The surface covered by the nanobody was a largely helical face of the target, a coil containing protein from an unclassified member of the Caudoviricetes. Along it, hydrophobic side chains lay beside a stretch rich in acidic residues.

Target sequence: MELFAKAVKSGLTFATERGRITPQDLWNLPLTGNNGFNLKTVSRELLKAVKVTQEEDLVTETNSVDASNQLRLEVIKFIIADKKEEKEINEKTLENKQKREQLLKLKAKKQGEAMEELSVEEIDAQLAALNS

Starting nanobody sequence: QVQLQESGGGLVQAGGSLRLTCALSERTLNILSLGWFRQPPGKEREFVASLRILSGRTHYTDSVKGRFTISRDNAENTLYLQMNSLKTEDTAVYYCAAKDVNLGRGVGEYDYWGQGTQVTVSS

The predicted pose of the binder on its target:
Amino acid sequence: MELFAKAVKSGLTFATERGRITPQDLWNLPLTGNNGFNLKTVSRELLKAVKVTQEEDLVTETNSVDASNQLRLEVIKFIIADKKEEKEINEKTLENKQKREQLLKLKAKKQGEAMEELSVEEIDAQLAALNS
Amino acid sequence: QVQLQESGGGLVQAGGSLRLTCALSERTLNILSLGWFRQPPGKEREFVASLRILSGRTHYTDSVKGRFTISRDNAENTLYLQMNSLKTEDTAVYYCAAKDVNLGRGVGEYDYWGQGTQVTVSS
Repeated sequence: MELFAKAVKSGLTFATERGRITPQDLWNLPLTGNNGFNLKTVSRELLKAVKVTQEEDLVTETNSVDASNQLRLEVIKFIIADKKEEKEINEKTLENKQKREQLLKLKAKKQGEAMEELSVEEIDAQLAALNS
Repeated sequence: QVQLQESGGGLVQAGGSLRLTCALSERTLNILSLGWFRQPPGKEREFVASLRILSGRTHYTDSVKGRFTISRDNAENTLYLQMNSLKTEDTAVYYCAAKDVNLGRGVGEYDYWGQGTQVTVSS
């Protein structure tokens, strides 16, 4: 959380097609979609800006613009990674629930098939055990 | 490189409580997620709980939901696992782990691991 607090204290904003937004607004953007108003698009434009600055300023040392853009990149990278992790966890959880349901149905079917294969003597024995 | 050191393990009776502590090195790293794993006797290491640093979101394996709480002290760079209503099946070596945002691992794969602390729950 130090990174996000640093961004807020610095008054950091992010350029988008809809104007400059705060780190909190950035946090609320989806990864993709939303007619291009999303983290994929914002991060792509930021990466372009960082790359251009590095290529044009080979002689001079890091300036305040470069430092601010590096902080922006770190912030948006963390936000994207967090949202990706949540998405993947949710997808895995849903997949596991579906697999569990399928296996429970198969187990019930197999148990029923085993019961149908029992001899009359075996069935009678099980009925007798329930009466004890 | 993050170094992790667990402590707080020990012997506890079923129904009891124990709090595990994981000290992280002083490096302020790009850590996406912190987690607790455990290895029961004779079994493979399994996921217990995780906490994502930025969002604060937590995830728990089903067998510990409602009994275990993962938490973090940002100021002390310390991860905790509060374990309540302990059962004998909670007996295991418990590991803390950290996931670096820069290394690109998949879900549930962690980059840095502690040495582990033994938790034994007697009946």

Every structure and effect described here came from computational prediction, and none was measured. Residues are numbered sequentially along each chain, without an antibody numbering scheme. All mutations were in the binder, and each candidate was built on the running best, initially the starting design.

The model output for I31W+L32M+I53W+N102W was greatly impaired binding. Binder L32, in CDR1, had packed against target A81, D82 and E85, and N102, in CDR3, had hydrogen bonded to target K77. Binder I31 and I53 had only grazed the target. The candidate could not be placed with confidence. Three new tryptophans may have crowded the interface, but no single mutation could be blamed.

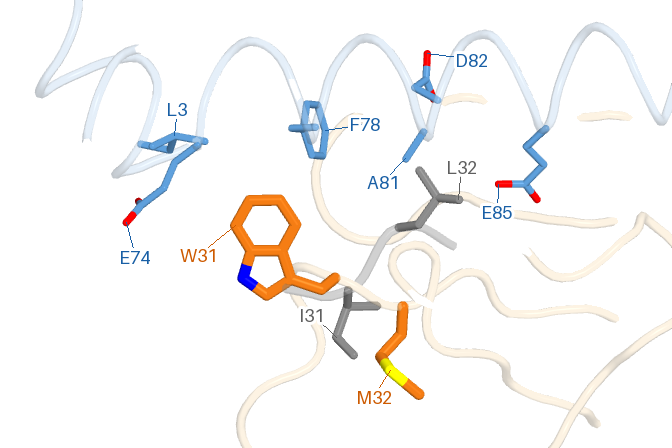
Close-up of I31W and L32M near target F78, A81, D82 and E85, with old side chains gray, new ones orange and target residues blue. Dashes in these pictures mark polar contacts in a single prediction; a bond that most other predictions lack is treated as absent in the text.

Following S33T, the target was predicted to be bound about as well as by the running best. The CDR1 serine had made no steady contact, and threonine, which keeps the hydroxyl and adds a methyl group, only brushed target E85. The mutation was not retained.

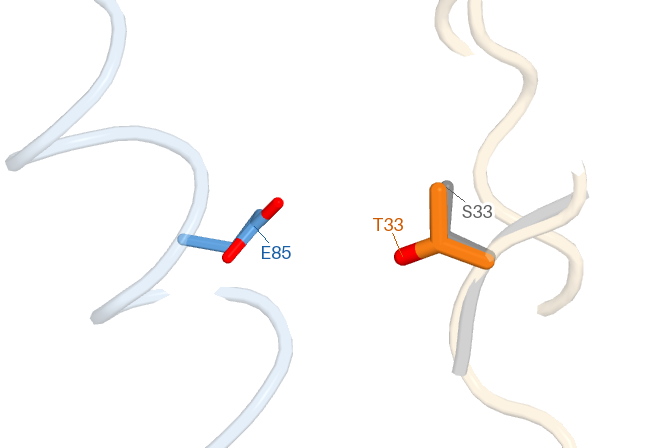
Close-up of S33T with target E85.

L32H amounted to a large downgrade in predicted binding. Leucine had rested against target A81, D82 and E85, whereas histidine yielded no reliable model of the complex. Acidic residues have nonpolar carbons beneath their charged tips, and a flat, polar ring was probably a poor substitute for leucine against these and the alanine.

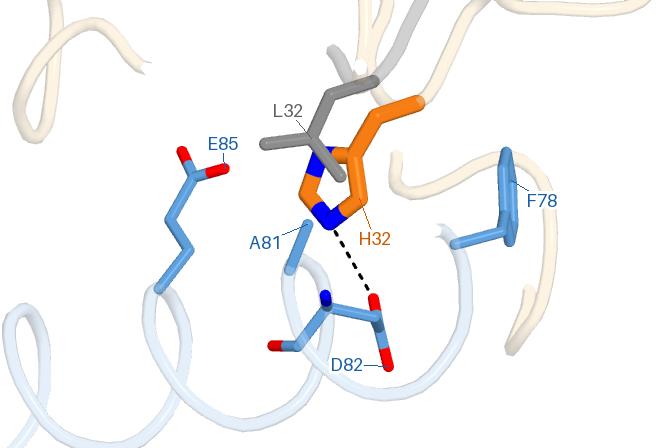
Close-up of L32H with target F78, A81, D82 and E85.

For N30H+L54V+S55D+V107L, the model indicated much weaker binding. In CDR2, L54 had packed into the target's hydrophobic patch of F4, W27, F78 and I79, with S55 also against W27. Binder V107 had lain on target E88 and I89, while N30 scarcely reached target F78. No dependable pose emerged. Shortening the leucine and placing an aspartate near target D82 were plausible liabilities, although neither was tested alone.

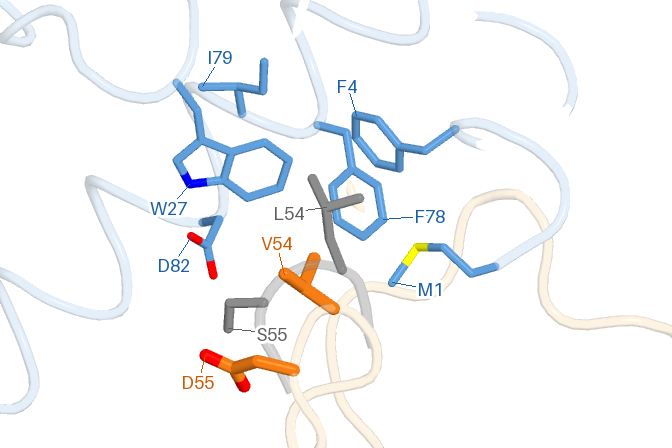
Close-up of L54V and S55D with target F4, W27, F78, I79 and D82.

With T28K+N30T+L32K+R57S, the target was expected to be bound far less well than by the running best. Binder T28 and N30 had contributed little contact, but L32 had its packing site and R57 had leaned on target E86. The binder's position became uncertain. A lysine might seem suited to an acidic neighborhood, yet the result was consistent with position 32 needing leucine's packing more than a charge, though the other mutations may have contributed.

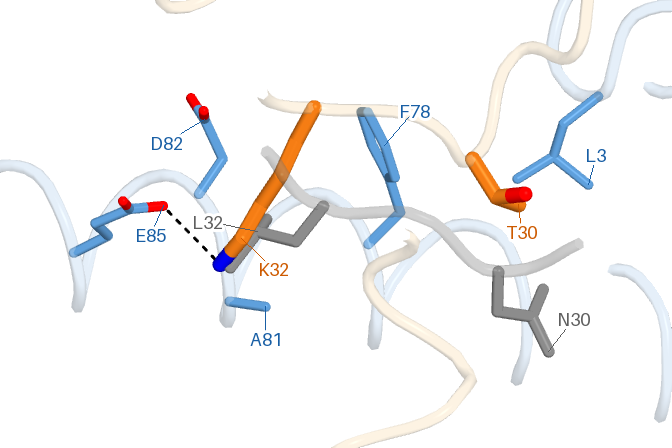
Close-up of L32K and N30T with target L3, F78, A81, D82 and E85.

L54F was essentially neutral for predicted binding. Phenylalanine kept leucine's contacts with target F4, W27 and I79 but lost the one with F78. The hydrophobic patch apparently accepted an aromatic ring without rewarding the extra bulk, and leucine stayed.

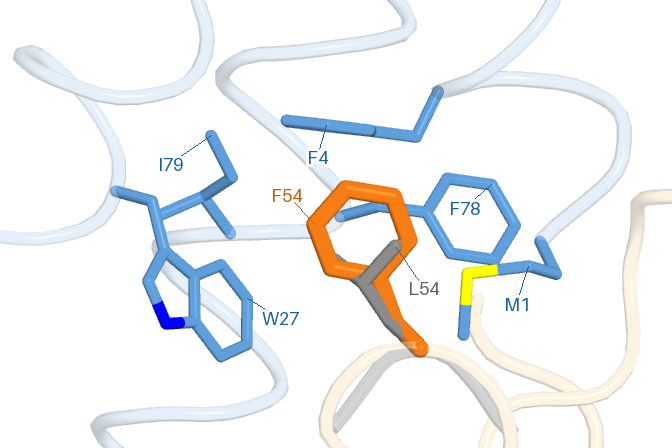
Close-up of L54F with target F4, W27, F78 and I79.

The prediction for G108Y was improved binding. The CDR3 glycine had lain in marginal contact with target E85, and the tyrosine made an equally light contact with target K92. Elsewhere, binder S55 gained a backbone hydrogen bond to target D82. The tyrosine's own contact hardly explained the gain, though replacing a flexible glycine may have steadied the loop and the seating of the binder. This candidate became the running best.

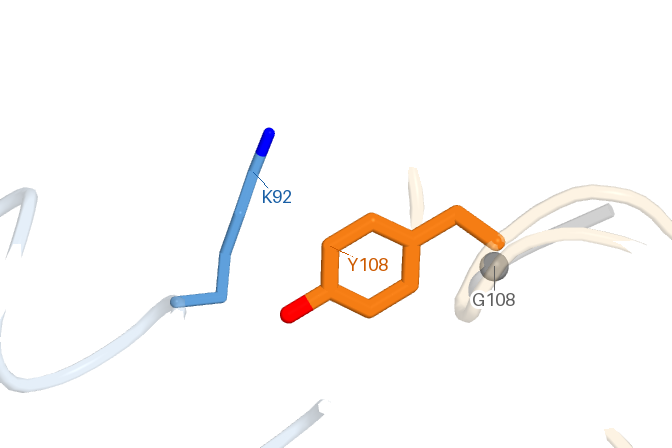
Close-up of G108Y with target K92.

After L29F, the modelled binding matched that of the running best. Both side chains only skimmed target E2 and F78, suggesting that this CDR1 position was too peripheral for a larger hydrophobic group to add much. The mutation was set aside.

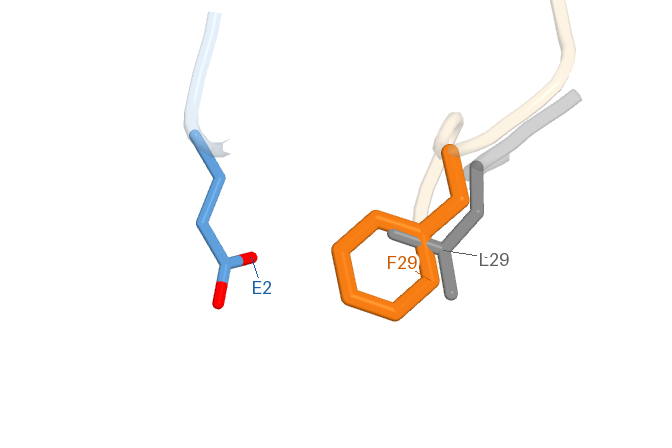
Close-up of L29F with target E2.

L32V represented a severe setback for predicted binding. With leucine's packing on target A81, D82 and E85 disturbed, the model found no convincing arrangement of the complex. Valine is also hydrophobic, but it is shorter and branches closer to the backbone. Taken with the histidine result, this implied that the site depended on leucine's reach and shape as well as its nonpolar character.

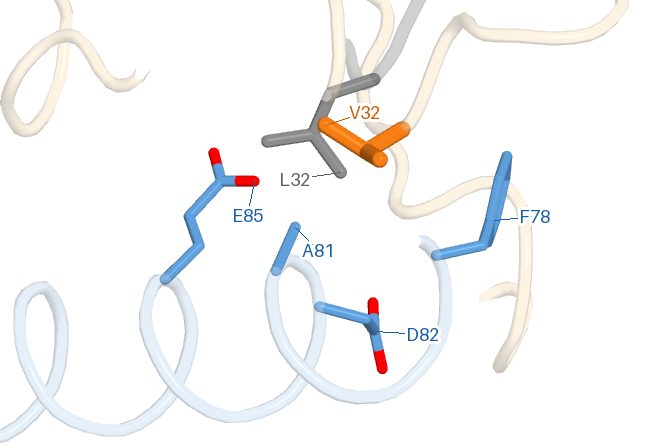
Close-up of L32V with target F78, A81, D82 and E85.

The model output for K99R showed binding largely unaltered. The CDR3 lysine had formed a salt bridge with target E85, which arginine kept while also reaching target E88. Binder S33 gained a hydrogen bond to E85, and binder R52 gained a salt bridge to it and a hydrogen bond to the backbone of target D82. Either basic residue seemed adequate, and the richer polar network brought no clear advantage, so the lysine remained.

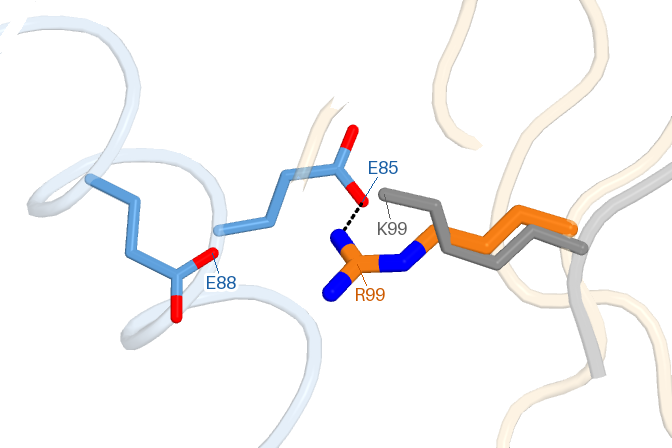
Close-up of K99R with target E85 and E88.

Following H59N+K99P+N102F+V107D, the target was predicted to be bound much more weakly. Binder H59 had packed on target I89 and V107 on target E88 and I89, while K99 and N102 had made the polar links to target E85 and K77. The candidate had no trustworthy pose. Proline and phenylalanine could not reproduce those links, and aspartate would have brought negative charge toward the glutamates, but these possible causes could not be separated.

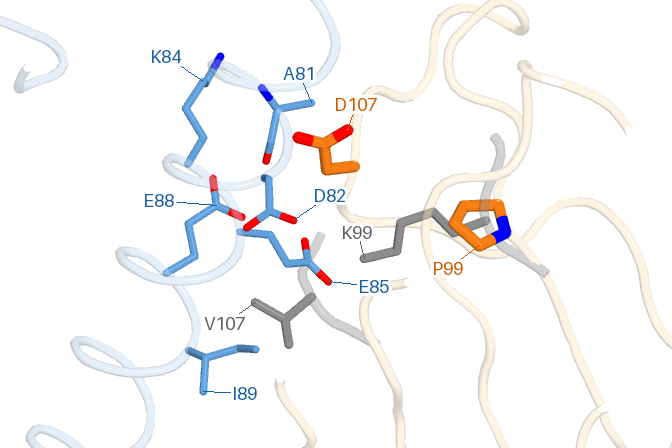
Close-up of V107D and K99P, laid onto the earlier design's pose, with target K84, E85, E88 and I89.

V107P counted as a neutral mutation in the predictions. Proline packed on target E88 and I89 as valine had, and binder K99 added packing against target E85. A compact nonpolar residue of either kind appeared sufficient, and valine was kept.

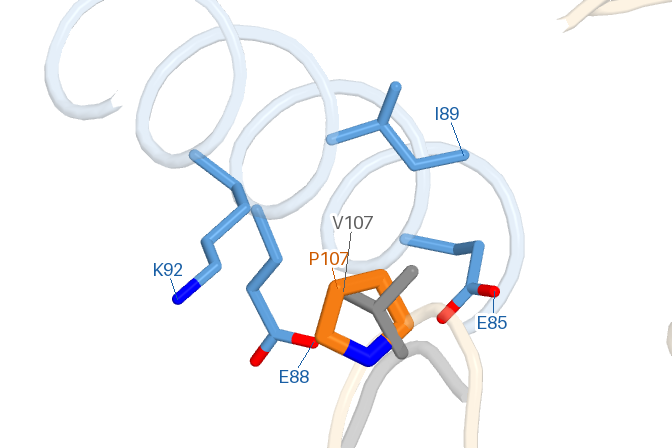
Close-up of V107P with target E85, E88, I89 and K92.

For L29F+S33T+K99R+L103S, the model returned improved binding. Binder T33 now hydrogen bonded to and packed on target E85, where serine had made no steady contact, and R99 preserved the salt bridge to that residue. Binder F29 stayed peripheral, and position 103 had no steady contact before or after. Binder R52 also gained a salt bridge to E85, V107 packed against it, and V101 packed on target K77.

L29F, S33T and K99R had each been neutral alone, and L103S was never isolated, so the gain could be assigned only to the set. The convergence of side chains on target E85 was a plausible explanation, although K99R alone had drawn similar contacts without benefit. All four mutations joined G108Y in the running best.

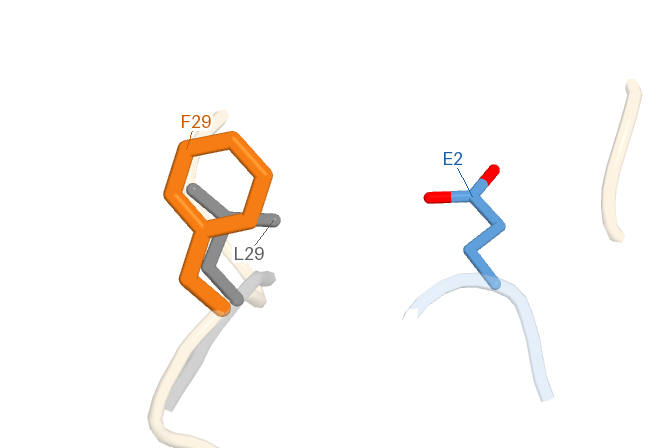
Close-up of L29F with target E2.

With R57K, the target was expected to be bound about as well as by the running best. The CDR2 arginine had packed on target E86, which lysine only just reached. That packing therefore seemed to matter little, at least while the positive charge was preserved. The mutation was not adopted.

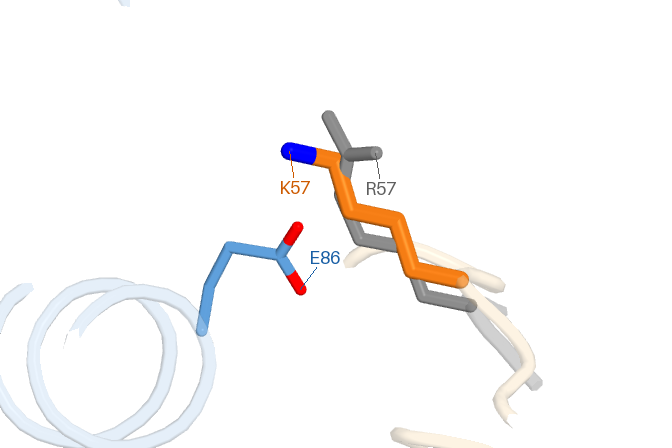
Close-up of R57K with target E86.

F29L+H59Y+R99H+Y108L was a major downgrade in predicted binding. Binder Y59 still packed on target I89 but lacked the hydrogen bond that histidine had by then formed with target E86. Binder H99, shorter than arginine and mostly uncharged, made only faint contact with target E85 in place of a salt bridge. Binder L108 lay on target I89, whereas tyrosine had come to pack on K92.

The packing of binder T33 on E85, the salt bridge from R52 to E86 and the backbone hydrogen bond from S55 to D82 also disappeared. New packing by binder L29 on target E2 and L3, L32 on F78 and L54 on D82 did not compensate. The loss probably reflected a weakened polar network, though no one mutation could be held responsible.

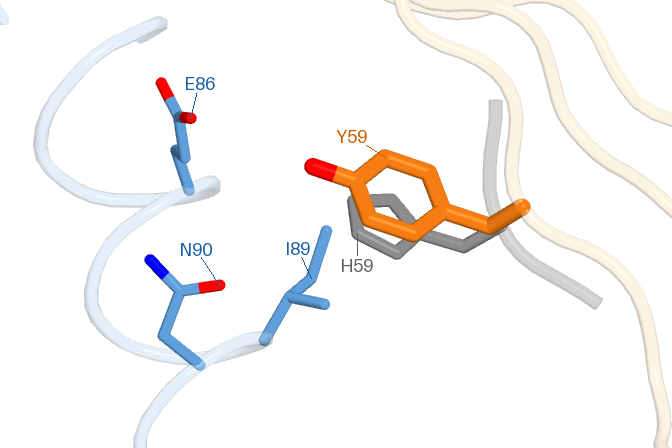
Close-up of H59Y with target E86, I89 and N90.

The best design overall carried L29F+S33T+K99R+L103S+G108Y. It was predicted to bind far better than the starting nanobody, with moderate confidence in the modelled interface.

Final sequence: QVQLQESGGGLVQAGGSLRLTCALSERTFNILTLGWFRQPPGKEREFVASLRILSGRTHYTDSVKGRFTISRDNAENTLYLQMNSLKTEDTAVYYCAARDVNSGRGVYEYDYWGQGTQVTVSS

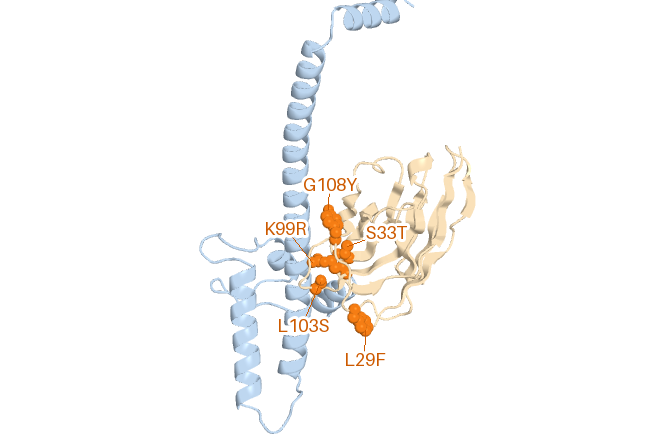
The whole final complex, with the target pale blue, the binder pale orange and the side chains that differ from the start shown as orange spheres.

The predictions favored a binder that combined fitted nonpolar packing with basic and hydrogen bonding side chains facing the target's acids. Binder position 32 needed leucine against target A81, D82 and E85, while position 54 accepted leucine or phenylalanine in the patch around target F4, W27 and I79. Target D82, E85 and E86 were met by binder R52, a lysine or arginine at 99, and hydrogen bonds from T33, S55 and H59. Binder V101 and N102 engaged target K77, valine or proline at 107 covered target E88 and I89, and tyrosine was preferred to glycine at 108, beside target K92.

The clearest thing to avoid was replacing L32. On the weaker evidence of combined mutations, the predictions also disfavored removing the positive charge at 99, putting acidic residues at 55 or 107, and introducing several bulky aromatics at once.